Changing a minibinder against bacterial transaldolase

The target is a bacterial transaldolase.

Target sequence: MPSPELDRLWGRGHNITAILTLDQVGAVAQAVRNGPASVVSVFAGRIADTGLDPVPIMSEALDILATAPLAELLWASPREVLNIYQADAIGCHIITATNDIIRKLSLSGKDLADYSLETVQMFYDDADRAGYKL

Starting binder sequence: MKYKSAEARFIIDGREIARYKVSVKSLLETFKEIISLAEELLRASSYESGEIVLFRKNEEDDDYGFVIAFGITKLKGEEE

The structures here are computed rather than measured, so read every effect on binding as a prediction.

Round 1. Up, down or flat: binding after E51D in the starting binder? Prediction: flat. E51, on the binder's third strand, rests against target W10. Aspartate keeps the charge but is a carbon shorter, and that contact disappears. The binder also repositions, with its F31 and I35 picking up target I102 while its G71 loses a backbone hydrogen bond to target A97. Gains and losses may cancel. The starting design remains the incumbent, the best so far and the base for the next change.

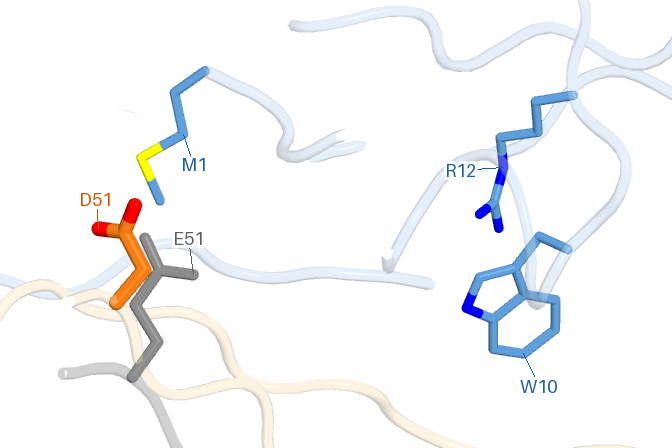
E51D with target M1, W10 and R12; in the close-ups, the old side chain is gray, the new one orange and target residues blue. Each close-up shows one of several predicted models, with close polar atoms joined by dashes; the discussion ignores those that don't recur across predictions.

Round 2. Tighter or looser binding after G65Q? Prediction: looser. G65 sits in a binder loop and only grazes target H93. With glutamine there, the modelling cannot place the binder reliably. Glycine allows backbone angles that other residues resist, and the loop may need that freedom. The change is dropped.

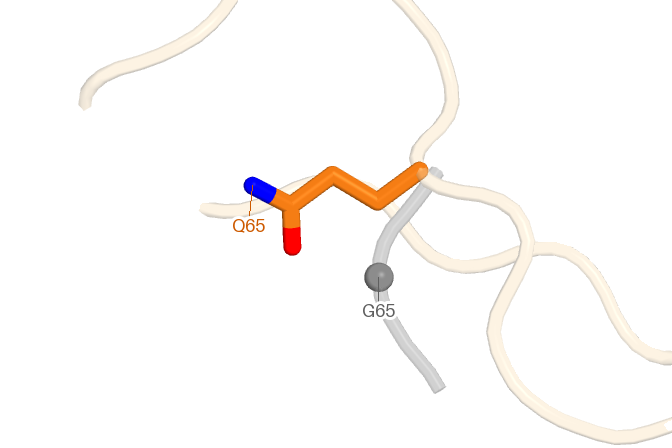
G65Q, with no target residue near enough to be drawn.

Round 3. How should the I52E variant rank against the incumbent in binding the target? Prediction: below it. I52, on the binder's third strand, has no lasting contact with the target, yet the variant finds no dependable binding position. Contacts don't explain this. Perhaps the isoleucine supports the binder's own fold, where a charged group would be hard to bury. I52 stays.

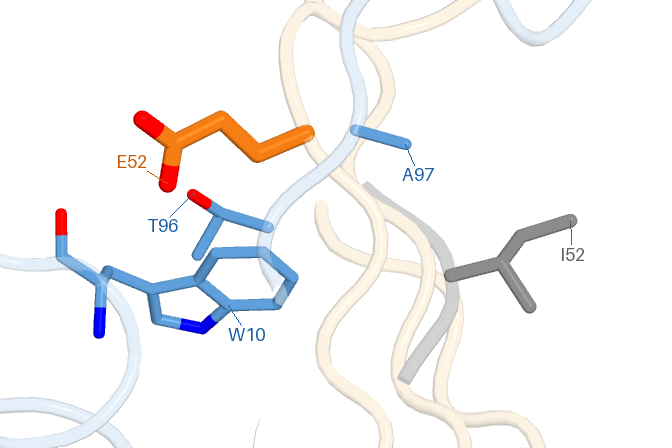
I52E laid onto the earlier design's pose, with target W10, T96 and A97.

Round 4. Assume V67L were introduced. Is binding predicted to drop? Prediction: yes. V67 lies on the binder's fourth strand and makes backbone hydrogen bonds with target H93 and I95, pairing the two proteins strand to strand. With leucine, the arrangement of the complex becomes uncertain. Valine branches right next to the backbone, which favors a strand, so the longer leucine may support the pairing less well or simply crowd it. Valine is retained.

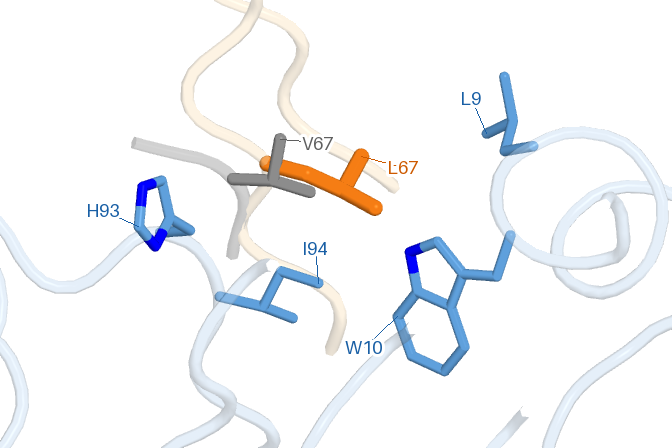
V67L with target L9, W10, H93 and I94.

Round 5. Does binding go up, go down or stay flat with E16K and F55M together? Prediction: down. E16, on the binder's second strand, only brushes target L6, while F55, on the third, lies against target L6 and L9. The variant yields no trustworthy complex. Trading a rigid ring for flexible methionine could loosen that hydrophobic contact, but the charge reversal at 16 could also be responsible. Neither is kept.

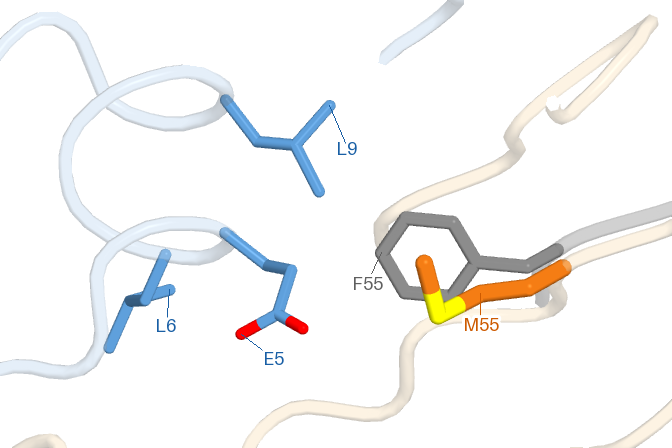
F55M with target E5, L6 and L9.

Round 6. Is binding tighter or looser with F66W? Prediction: looser. F66, on the binder's fourth strand, nestles among target I84, A87, D88 and the stretch from C92 to I95, between a helix and a strand. With tryptophan, the binder has no clear placement. A site so closely surrounded probably suits a single ring and lacks room for a double one. The incumbent stands.

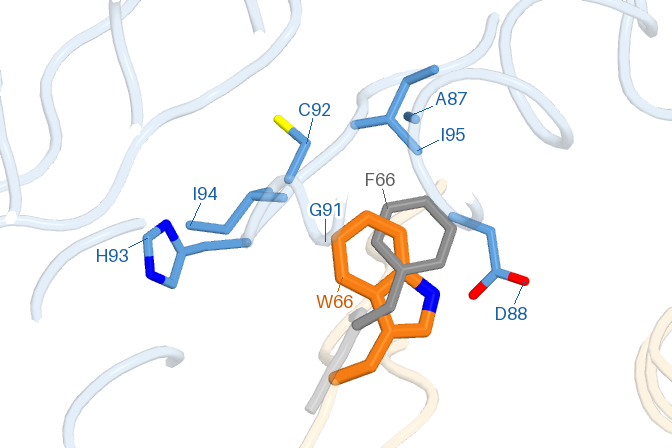
F66W with target A87, D88 and G91 through I95.

Round 7. Where should a variant with I11F and E39D rank against the incumbent? Prediction: above it. On the binder's first strand, I11 touches target W10, whereas the new phenylalanine meets target L6. Position 39, on the binder's helix, has no persistent target contact before or after. Elsewhere, binder E51 gains target L6, V53 takes over target L9 from F55, and F70 reaches target I84. Better hydrophobic fit is a plausible reason, though the credit cannot be divided between the changes. Both enter the new incumbent.

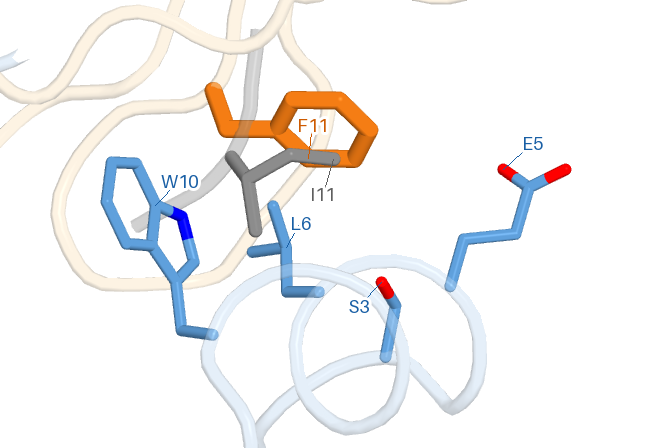
I11F with target S3, E5, L6 and W10.

Round 8. Suppose A69I is introduced. Is binding predicted to drop? Prediction: no, it should rise. Binder A69, on the fourth strand, hydrogen-bonds through its backbone to target I95 and A97 and touches target W10 and T96. Isoleucine keeps the bonds and T96 but gives up W10, and other binder residues lose contacts with target L6 and L9. The contacts alone don't account for the gain. Isoleucine favors strands more than alanine does, so it may steady the pairing. A69I is carried forward.

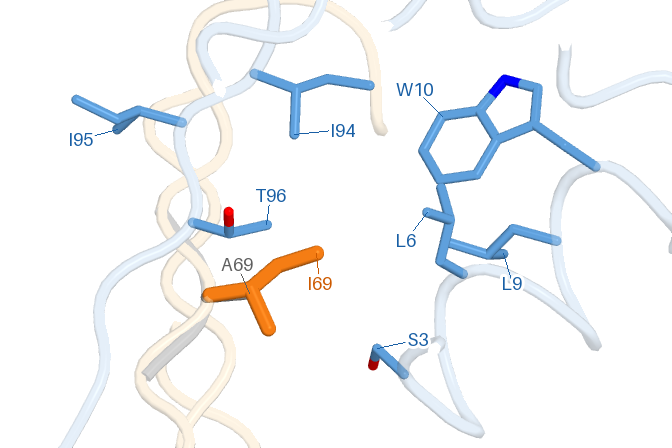
A69I with target L6, L9, W10 and I94 through T96.

Round 9. Up, down or flat: binding after L28Q? Prediction: flat. L28, on the binder's helix, leans on S108 in a target loop. Glutamine preserves that contact and adds a hydrogen bond to target Y85, while a few contacts fade elsewhere, including binder F70 with target A97. This spot seems to accept a polar side chain without rewarding it. The incumbent keeps L28.

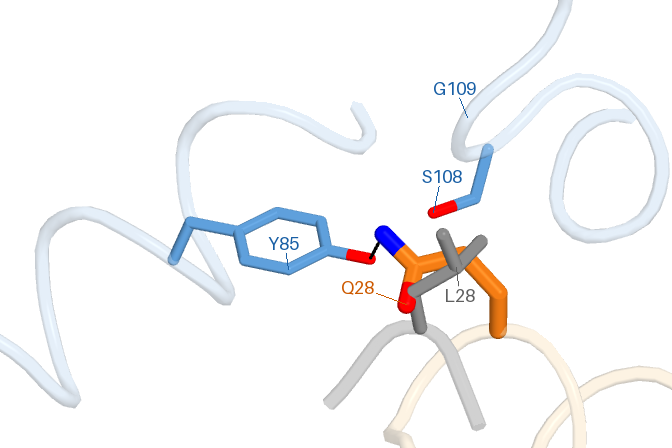
L28Q with target Y85, S108 and G109.

Round 10. Tighter or looser binding after I68R? Prediction: much looser. I68, midway along the binder's pairing strand, sits against target I84 and I95. With arginine, no reliable complex emerges. A long, charged side chain among these isoleucines would probably have to shed water with little in return, and could disturb the backbone pairing on either side. The change is discarded.

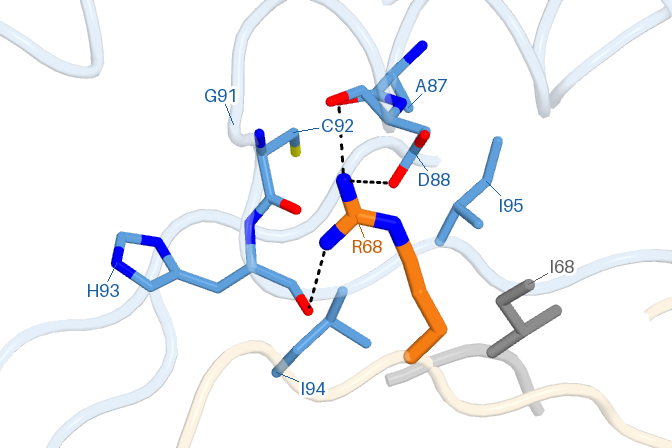
I68R with target A87, D88 and G91 through I95.

Round 11. How should the Y64H variant rank against the incumbent? Prediction: above it. Y64, in the binder loop before the pairing strand, only skims target E72. The smaller histidine settles against target W10, a good partner for another ring. On the binder's helix, L28 gains target G109 and L42 gains target I102 and R103, although binder T73 loses a hydrogen bond to target N99. The benefit may come from both the ring contact and a better-seated helix. Y64H joins the incumbent.

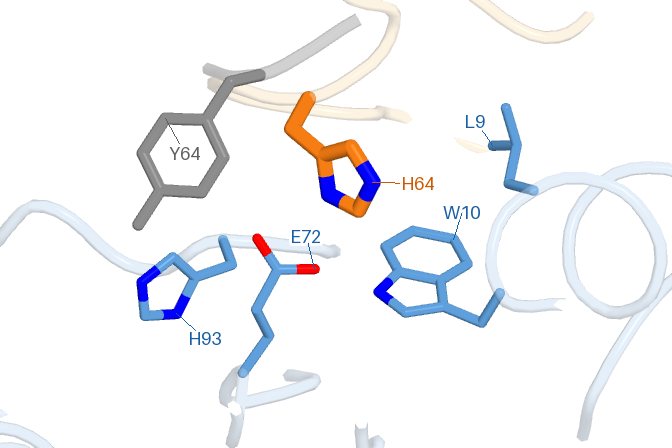
Y64H with target L9, W10, E72 and H93.

Round 12. Assume T73N were introduced. Is binding predicted to drop? Prediction: yes. Binder T73, far along the fourth strand, makes only glancing contact with target N99, and asparagine does the same. The interface offers no explanation, though asparagine's weaker preference for strands might matter. T73 stays.

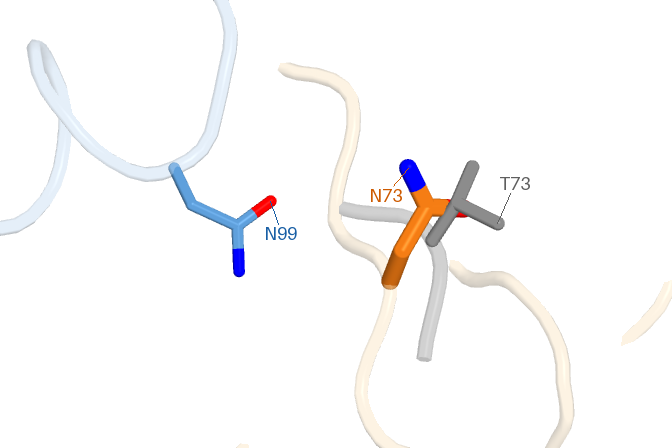
T73N with target N99.

Round 13. Up, down or flat with I12V and G65P together? Prediction: down, by a lot. Position 12, on the binder's first strand, stays clear of the target with either residue. Binder G65 grazes target C92 and H93, and proline grazes only H93. The binder moves: its F11 gains target L6, but F66 loses target I84 and L42 leaves target I102 and R103. As in round 2, replacing the glycine may strain the loop, though I12V could contribute too. Both changes are dropped.

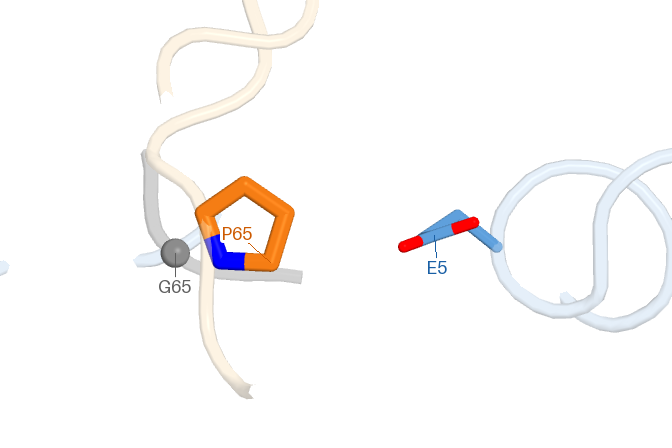
G65P with target E5.

Round 14. Tighter or looser after I72L? Prediction: looser. I72, on the binder's fourth strand, fits against N99 and I102 of a target helix. Leucine holds on to I102 alone, and binder L42 loses target I102 and R103. Binder I69 gains target I94 and T73 recovers its hydrogen bond to target N99, apparently without making up the difference. The two side chains are the same size, which suggests that the position of the branch matters. The incumbent is unchanged.

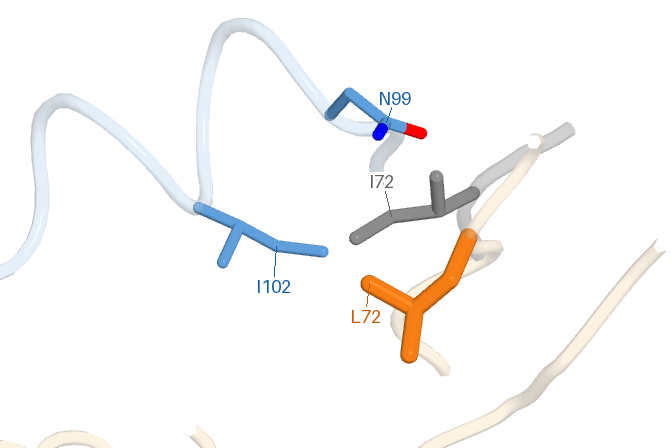
I72L with target N99 and I102.

Round 15. How should a variant with L28Q and F31V rank against the incumbent? Prediction: about level. Both sit on the binder's helix. Where L28 touches target S108 and G109, glutamine keeps S108 and hydrogen-bonds to the backbone of target S106 and S108. F31 spans target I84, Y85 and L105, while the smaller valine meets target I102 and L105. The binder resettles, and its D39 forms a salt bridge with target R103 as its L27 loses target I84 and D88. New polar contacts may offset the lost ring, but F31V is not tested alone. Neither change is adopted.

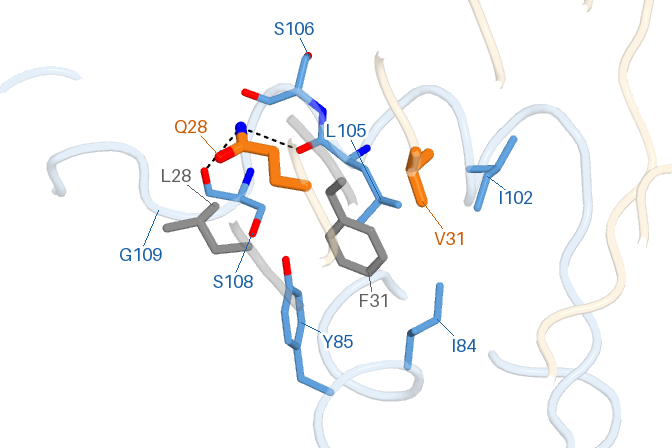
L28Q and F31V with target I84, Y85, I102, L105, S106, S108 and G109.

Round 16. Suppose I35V is introduced. Is binding predicted to drop? Prediction: yes. I35, on the binder's helix, covers target L105 and S106. Valine, one carbon smaller, reaches only L105, and binder L28 loses target G109. Added contacts with target L6 and W10 do not appear to compensate, so the helix probably benefits from isoleucine's extra reach. I35 is retained.

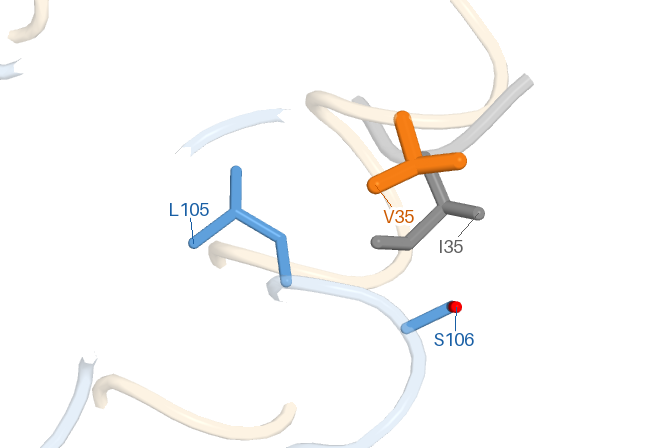
I35V with target L105 and S106.

Round 17. Up, down or flat: binding after E51D, this time in the current incumbent? Prediction: sharply down. Here neither glutamate nor aspartate at binder position 51 holds a contact with the target. Binder I69 gains target W10 and I94, but L28 loses target G109 and L42 loses target I102 and R103. Local contacts don't explain the drop, which may be an indirect effect on how the helix sits. The same change is neutral in round 1, so its cost seems to depend on the surrounding sequence. E51 stays.

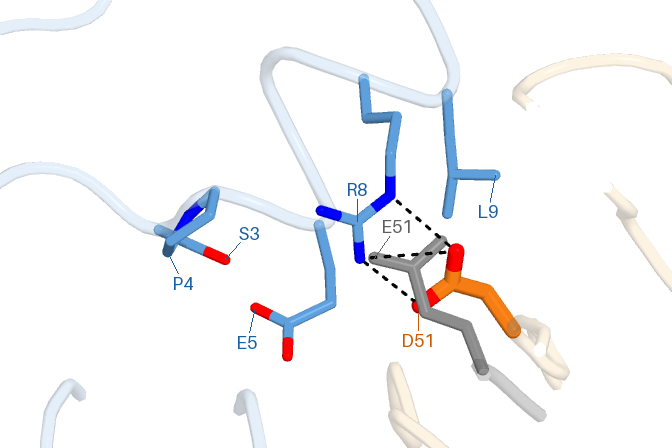
E51D with target S3, P4, E5, R8 and L9.

The best design overall is the incumbent from round 11, carrying I11F, E39D, Y64H and A69I. It is predicted to bind far better than the starting design, and its interface is modelled with confidence.

Final binder sequence: MKYKSAEARFFIDGREIARYKVSVKSLLETFKEIISLADELLRASSYESGEIVLFRKNEEDDDHGFVIIFGITKLKGEEE

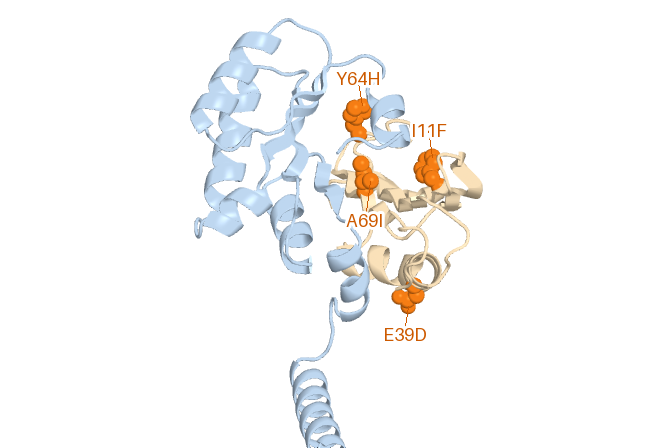
The whole final complex, with the target pale blue, the binder pale orange and side chains that differ from the start as orange spheres.

So what does this target want? The predictions favor a binder strand that pairs with the target backbone at H93, I95 and A97, through binder positions 67, 69 and 71. Along that strand they favor residues that branch next to the backbone: valine at 67, isoleucine at 68, 69 and 72, and threonine at 73. Binder F66 and F70 add rings, the first between target I84 and I95, the second reaching target I102 and L105.

Beside the strand, the predictions favor a helix with hydrophobic side chains: binder L27 and F31 against target I84 and Y85, I35 against target L105 and S106, and L42 against target I102 and R103. Loss of those L42 contacts accompanies several of the predicted declines. Binder position 28 accepts leucine or glutamine, and valine at 31 is tolerated alongside that glutamine. At the target's first helix, the favored design has binder H64 against target W10 and F55 against target L9, along with the F11 that arrives together with D39.

The predictions argue against charge at binder position 52 or 68, a larger ring at 66, leucine at 67 or 72, shorter side chains at 35 or, in the final design, 51, and replacing the glycine at 65. Even a swap that looks conservative can carry a predicted cost, including at positions that hardly meet the target.